Nanobody substitutions against the RCK domain of CE2102

The target is the RCK C-terminal domain of CE2102, an uncharacterized transporter from Corynebacterium efficiens.

Target sequence: AKNAGVAVQELTGRRVRVTRDDLPAISNIPELLDLEVIVSRVERRGQHDQFIPEEGDRTRLGDILTVVGSDDELERAVGLLGE

Starting nanobody, numbered sequentially like the target: QVQLQESGGGLVQPGGSLRLSCAASGFTFSSHSMSWVRQAPEKGLEWVSTISRAGSVTYYKDSVKGRFTVSRDNAKNTLYLQMNSLKPEDAAQYYCARPLSRDSSPYDPSGLLRGQGTQVTVSS

A model of the two together, with the target as the first chain:
Amino acid sequence: AKNAGVAVQELTGRRVRVTRDDLPAISNIPELLDLEVIVSRVERRGQHDQFIPEEGDRTRLGDILTVVGSDDELERAVGLLGE
Amino acid sequence: QVQLQESGGGLVQPGGSLRLSCAASGFTFSSHSMSWVRQAPEKGLEWVSTISRAGSVTYYKDSVKGRFTVSRDNAKNTLYLQMNSLKPEDAAQYYCARPLSRDSSPYDPSGLLRGQGTQVTVSS
């Protein structure tokens, strides 16, 4: 922990490349995989812009997700979603 | 001591319905996403459905979507699968399952802890 006597979880962003094709809608990924993270942005292969995922949006193979959470949760997210 | 005990399988005609139950013990049931997986004799283990720990979000294999409904009762430590409009291709041993660890996907059967299963047979 960064603060003595108090464990404080700092949230950071991680870019995770999706390598699975069996994922639910992006908005449901955290709850169904028991991840305490937020997917804040999606970068789709062949597109230079990022977008904010909306309800019902699904991943495609090769998408890069910006995932926000604690270091521990981000490591879990990388292992469960891709790399 | 993790135990998953499935029941409710049986013989049904095409178009029929069955409701499977899974009694869970030996772990904090409400803290885990739960899955149903199945295995037919000529196929490998196949994911069917997953439900979030509070029951608020569900996800289904495309071939069963609209026909099967997964649900859970956390007060009773029980997982359910309502199967309607059953087809011959649904015949299989059905297993209640949870991830082996926090790093295991609930959709990947190889990373799941399963019960003994219950047999569903669909015949005309």
């Amino acid at each position: 922990a960064k603060n003595a006597g108090v464990a404080v979880q700092e949230l950071t962003g991680r870019r995770v490349r999706v390598t699975r094709d069996d994922l639910p809608a992006i908005s449901n990924i955290p709850e169904l995989l028991d991840l305490e993270v937020i997917v804040s942005r999606v970068e789709r292969r062949g597109q230079h812009d990022q977008f904010i995922p909306e309800e019902g949006d699904r991943t495609r193979l090769g998408d890069i997700l910006t995932v926000v959470g604690s270091d521990d949760e981000l490591e879990r997210a990388v292992g469960l979603l891709g790399e | 001591q993790v135990q998953l005990q499935e029941s409710g399988g049986g013989l049904v005609q095409p178009g029929g319905s069955l409701r499977l139950s899974c009694a869970a013990s030996g772990f904090t049931f409400s803290s885990h996403s739960m899955s149903w997986v199945r295995q037919a004799p000529e196929k490998g283990l196949e994911w069917v459905s997953t439900i979030s720990r509070a029951g608020s979000v569900t996800y289904y294999k495309d071939s069963v979507k609209g026909r099967f409904t997964v649900s859970r009762d956390n007060a009773k430590n029980t997982l359910y699968l309502q199967m309607n409009s059953l087809k011959p291709e649904d015949a299989a041993q059905y297993y209640c399952a949870r991830p082996l660890s926090r790093d295991s996907s609930p959709y990947d059967p190889s990373g799941l802890l399963r019960g003994q299963g219950t047999q569903v047979t669909v015949s005309s």

All structures and binding effects described here are computed predictions, not laboratory measurements.

1. What happens when the binder takes S52N and V57P in CDR2, together with P106F in CDR3? Result: a predicted loss. In the starting design, S52 hydrogen bonds to target E31, V57 rests against target N28, E31 and L32, and P106 lies on target L33. The variant cannot be placed reliably on the target, and the three substitutions cannot be judged separately. The starting design remains the running best.

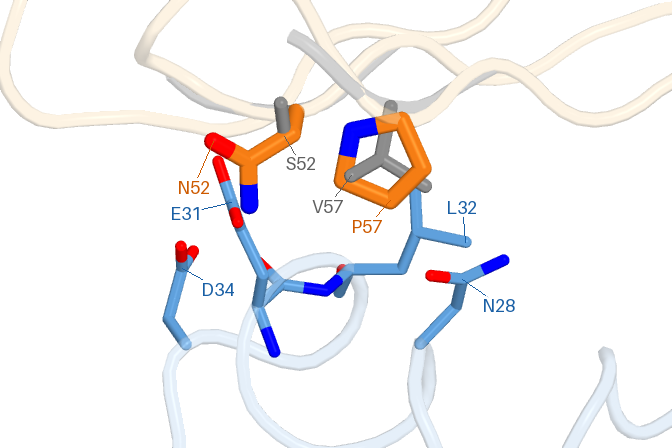
V57P and S52N overlaid on the earlier pose near target N28, E31, L32 and D34, with old side chains gray, new ones orange and target residues blue. The close-ups each come from a single predicted structure, whose polar contacts are dashed; some don't hold up in repeat predictions, and the text doesn't count them.

2. How does S31N in CDR1 affect the binder? Result: it is predicted to be harmless, with no clear benefit. The serine only grazes target D34, and the asparagine makes no lasting contact. A position this peripheral probably has little to gain or lose from an exchange of small polar residues. The running best keeps S31.

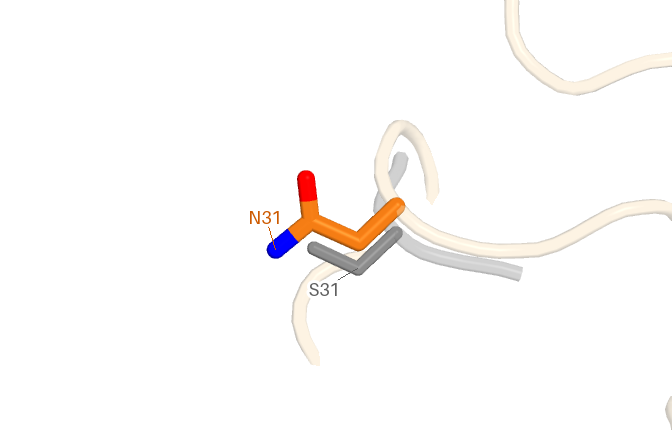
S31N, with no target residue near enough to draw.

3. What comes of combining Y59K in CDR2 with R102K and D103F in CDR3? Result: the set is predicted to be harmful and is dropped. Binder Y59 lies against target D22, L23, P24 and L32, and hydrogen bonds to target R58 and the backbone of D22 and L23. Binder R102 forms a salt bridge with target E73, while D103 only brushes the target. The variant has no dependable pose. Lysine may be a poor stand-in for either tyrosine's ring or arginine's broad charged tip.

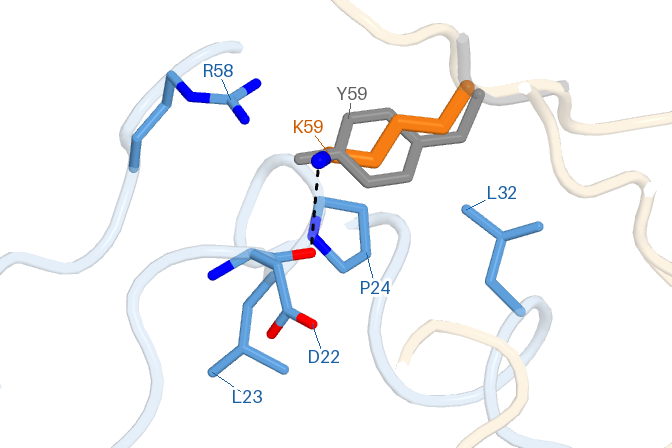
Y59K beside target D22, L23, P24, L32 and R58.

4. What does Y59F do by itself? Result: essentially no predicted change. Without the hydroxyl, the hydrogen bonds to target D22, L23 and R58 disappear, but the ring still covers target D22, L23, P24 and L32. Binder S52 also picks up contact with L32. This suggests that the ring matters more than its hydroxyl. The running best retains Y59.

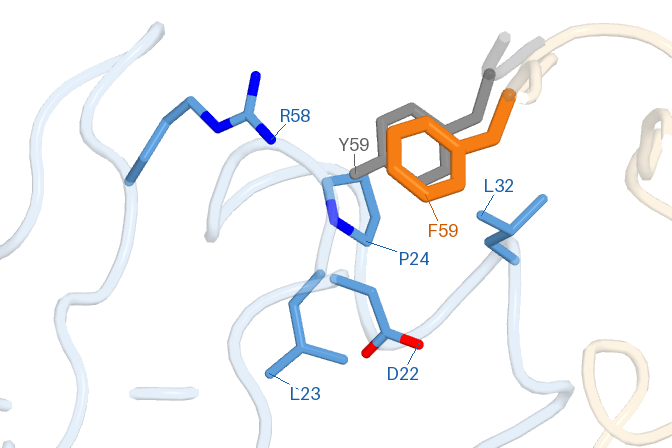
Y59F among target D22, L23, P24, L32 and R58.

5. How does the design respond to S105V in CDR3? Result: a predicted loss, so the serine stays. S105 makes only glancing contact with target R20 and L80, and the valine variant has no trustworthy placement. Such light contacts do not explain the loss, although a branched, nonpolar side chain might suit this loop less well than a small polar one.

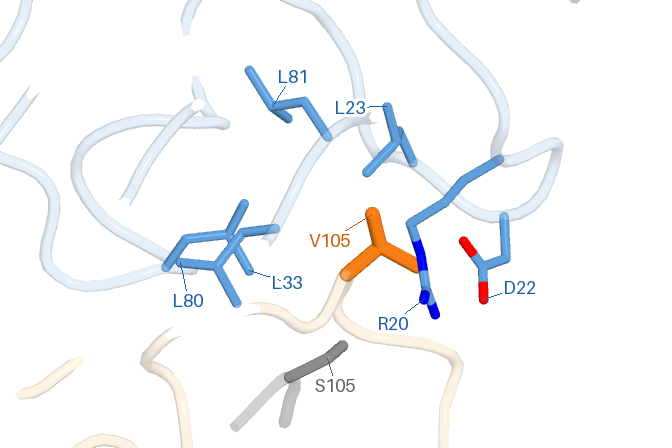
S105V overlaid on the earlier pose, with target R20, D22, L23, L33, L80 and L81.

6. What if Y59E, S105F and P106L are made together? Result: they are predicted to be harmful, and none is kept. Glutamate replaces the binder's ring with a negative charge near target D22. CDR3 meanwhile gains bulk and gives up the proline that touches target L33. Any of these could contribute, and the modelled complex is too uncertain to show new contacts.

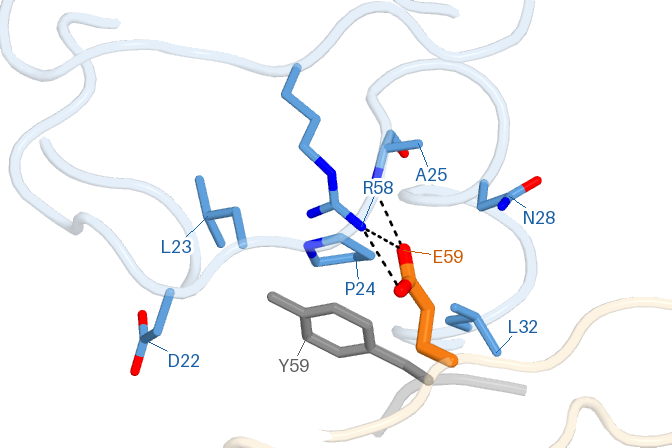
Y59E with target D22, L23, P24, A25, N28, L32 and R58.

7. What is the effect of S33V in CDR1? Result: a predicted gain, making this the running best. The serine hydrogen bonds to target D34 and the backbone of target L32, whereas valine simply rests against D34. Binder S52 and S56 lose their hydrogen bonds to target E31, but binder R102 gains a salt bridge with D34 and a hydrogen bond to its backbone. The benefit may therefore be indirect, coming from a shift that engages the arginine more fully.

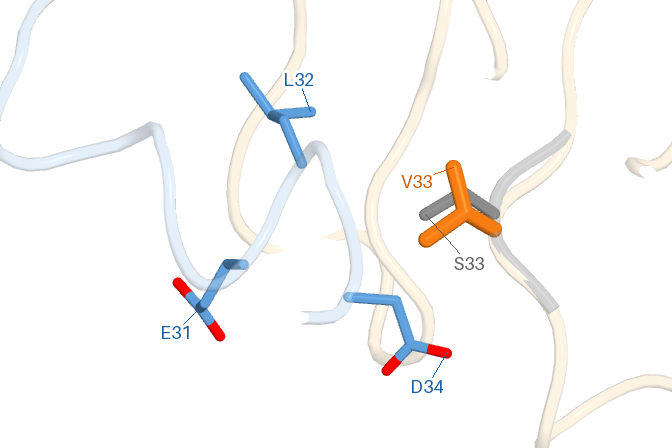
S33V next to target E31, L32 and D34.

8. How do V33M and R102K fare as a pair? Result: a large predicted loss, and both are discarded. In the running best, V33 touches target D34, and R102 pairs with both target D34 and E73. No reliable pose emerges for the variant. Lysine keeps the charge but may not span two carboxylates as arginine can, and methionine may be too long for its site.

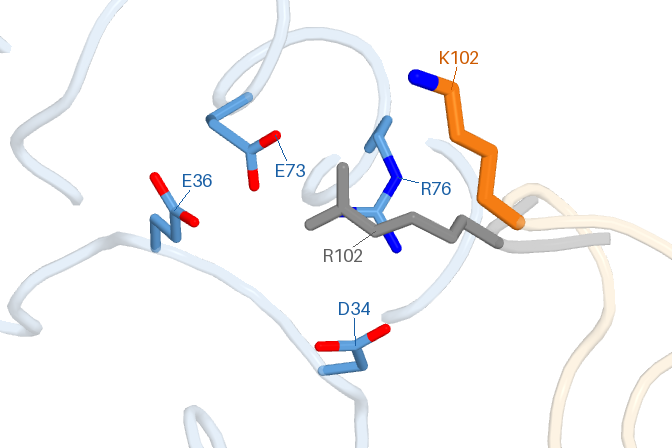
R102K overlaid on the earlier pose, with target D34, E36, E73 and R76.

9. What follows from S56H in CDR2 plus P106T in CDR3? Result: the pair is predicted to be very harmful and is not carried forward. Binder S56 now only skims target E31, as P106 does target L32, and the variant's placement is uncertain. These faint contacts do not account for so large a loss. One possibility is that proline helps hold CDR3 in shape.

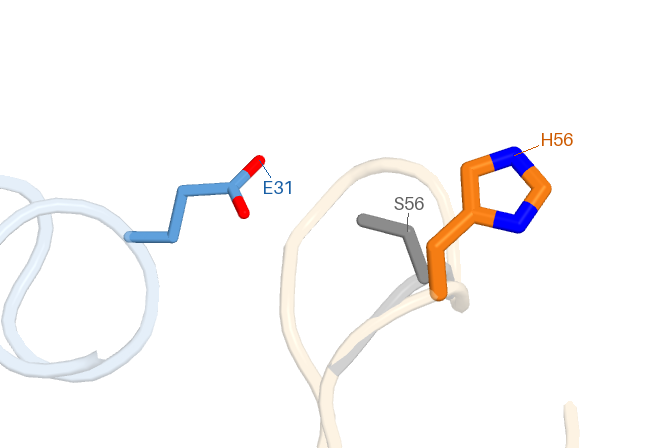
S56H overlaid on the earlier pose beside target E31.

10. What do V33W, S52F and Y59V do in combination? Result: a large predicted loss, leaving the running best unchanged. Two small binder residues, lying against target D34 and E31 respectively, become bulky aromatics, while the ring over target D22, L23 and P24 shrinks to valine. Crowding at the first two sites and a gap at the third are plausible, but there is no dependable structure to confirm either.

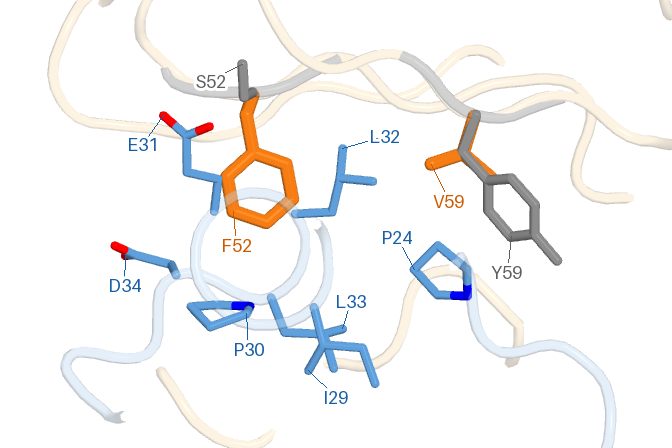
Y59V and S52F overlaid on the earlier pose, with target P24, I29, P30, E31, L32, L33 and D34.

11. How does R102E alone change things? Result: it is predicted to be very harmful, so R102 stays. The arginine forms salt bridges with target D34 and E73 and lies against target R76 despite their shared charge. The variant cannot be positioned with confidence. Glutamate would face two acidic residues, probably turning attraction into repulsion that nearby R76 cannot offset.

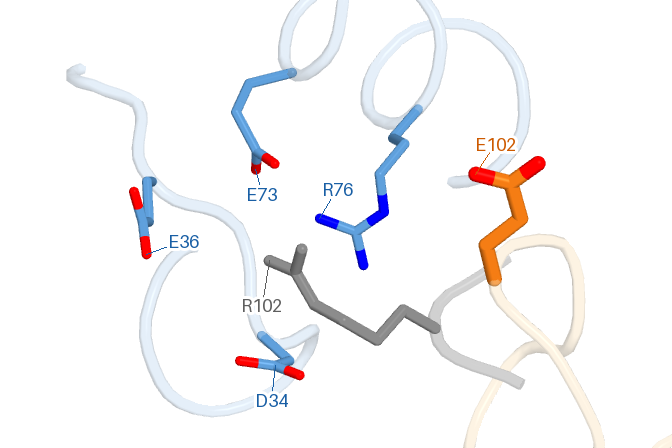
R102E overlaid on the earlier pose, with target D34, E36, E73 and R76.

12. What happens with P99R and Y107E, both in CDR3? Result: the pair is predicted to be helpful and joins the running best. P99 has no stable contact, whereas R99 forms a salt bridge with target D34 and hydrogen bonds to the backbone of target L33. E107 trades tyrosine's packing against target P24 and L33 for a salt bridge with target R20. Binder S56 regains its hydrogen bond to target E31, and the backbone of binder R102 loses one to target R76. Both new charges find partners, but neither can be credited alone.

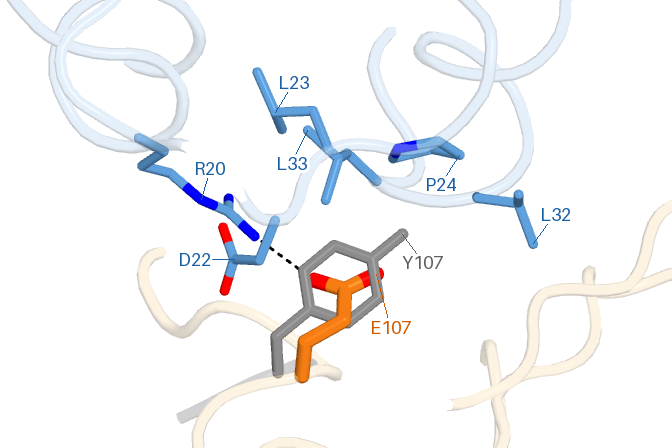
Y107E among target R20, D22, L23, P24, L32 and L33.

13. Where does T58P in the binder's CDR2 lead when joined by R99I and D103G? Result: a large predicted loss, and the set is dropped. Isoleucine cannot keep R99's salt bridge with target D34, nor glycine the one D103 now makes with target R76. Binder T58 hardly meets target L32, though proline could distort the backbone there. With three substitutions and no reliable pose, the cause stays open.

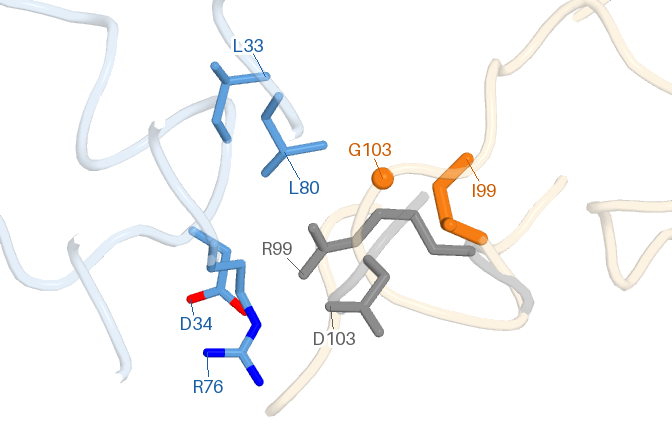
D103G and R99I overlaid on the earlier pose, with target L33, D34, R76 and L80.

14. What does S52D do on its own? Result: it is predicted to be very harmful and is set aside. Binder S52 sits against target E31, so aspartate would bring two negative charges together. Repulsion is the likely explanation, although the variant yields no convincing complex in which to see it.

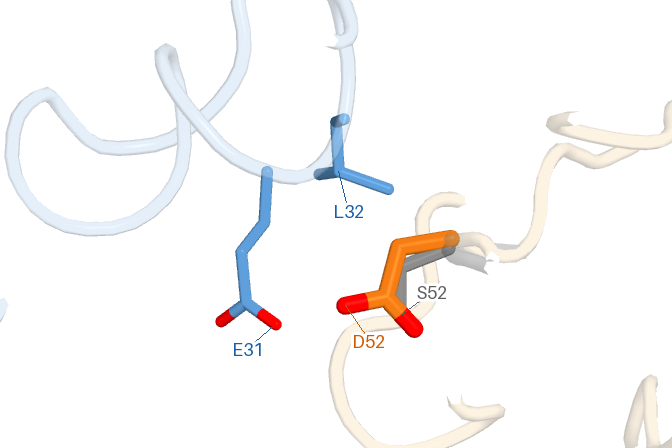
S52D overlaid on the earlier pose near target E31 and L32.

15. How does the binder fare with S52N, D103S and E107F? Result: a large predicted gain, and all three enter the running best. N52 keeps the contact with target E31 and adds a hydrogen bond to it, as binder S56 loses its own. S103 gives up the salt bridge with target R76 and only brushes the surface. F107 exchanges the salt bridge with target R20 for packing across target D22, P24, L32 and L33. Covering this largely nonpolar patch may outweigh the lost charge pairs, though no substitution is isolated. S52N also appears in the losing set of step 1, a reminder that a group's outcome need not apply to each member.

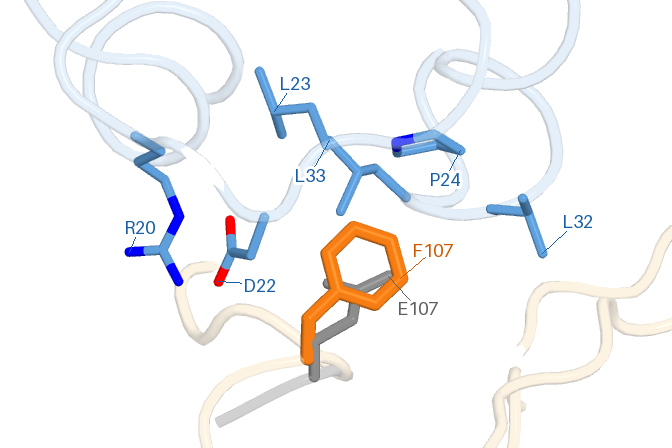
E107F among target R20, D22, L23, P24, L32 and L33.

16. What is the effect of Y59V alone? Result: a predicted loss, so tyrosine is retained. Valine still touches target L32 but no longer reaches target D22, L23, P24 or R58, and binder F107 loses contact with D22. Since phenylalanine is tolerated in step 4 without the hydrogen bonds, the missing ring is the likelier cause.

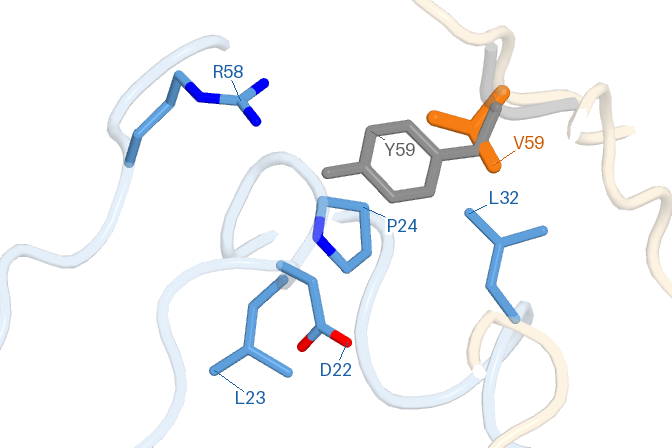
Y59V beside target D22, L23, P24, L32 and R58.

17. What comes of N52H together with D108Y in CDR3? Result: a large predicted loss, and neither is kept. H52 touches target E31 without asparagine's hydrogen bond. Y108 lies against target R20, which D108 only grazes, and hydrogen bonds to the backbone of target D21. Binder S56 and R102 also gain hydrogen bonds. However, binder S105 loses its bond to target R20, F107 leaves target D22, and R99 comes close to the like-charged target R76. The new contacts may come at the expense of better ones.

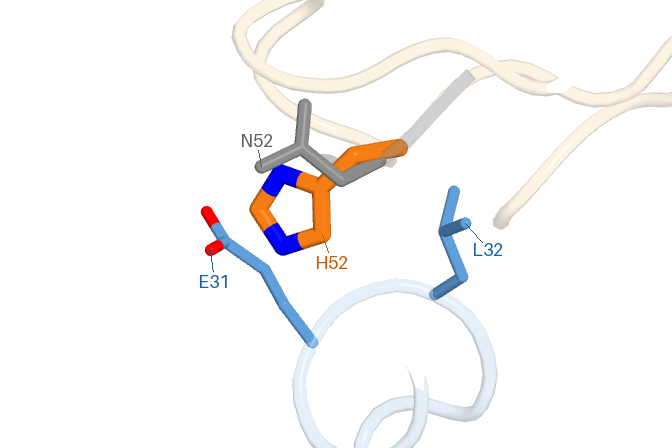
N52H next to target E31 and L32.

The best design overall is the one from step 15, a large predicted gain over the start. It carries S33V, S52N, P99R, D103S and Y107F.

Final sequence: QVQLQESGGGLVQPGGSLRLSCAASGFTFSSHVMSWVRQAPEKGLEWVSTINRAGSVTYYKDSVKGRFTVSRDNAKNTLYLQMNSLKPEDAAQYYCARRLSRSSSPFDPSGLLRGQGTQVTVSS

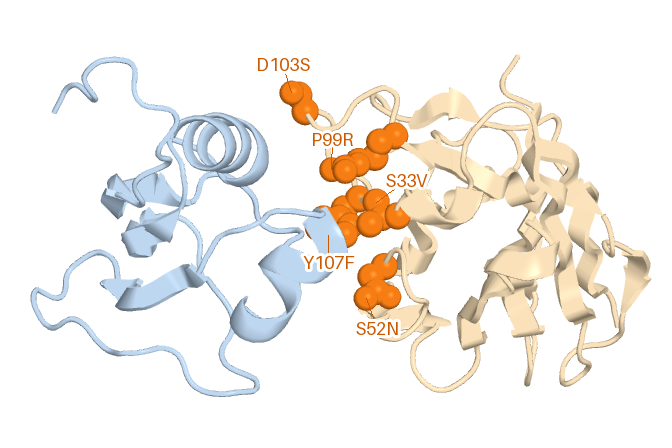
The whole final complex, with the target pale blue, the binder pale orange and side chains that differ from the start as orange spheres.

So what does this target want from a binder? The predictions favor positive charge around target D34, supplied by binder R53, R99 and R102, with R102 also reaching target E73. They favor aromatic rings at binder positions 59 and 107, covering the patch where the target's D22 to P24 loop meets helical L32 and L33. Binder V57 and P106 add compact nonpolar contacts with those leucines. Small, neutral polar side chains appear to suit binder position 52, where asparagine bonds to target E31, and position 105, where serine bonds to target R20. At binder position 33, valine is preferred to serine, perhaps indirectly.

The clearest things to avoid, each predicted to be harmful alone, are an acidic residue at binder position 52 or 102 and valine at 59 or 105. Bulky residues at binder positions 33 and 52 and replacements for P106 also look unfavorable, though that evidence comes only from combined substitutions.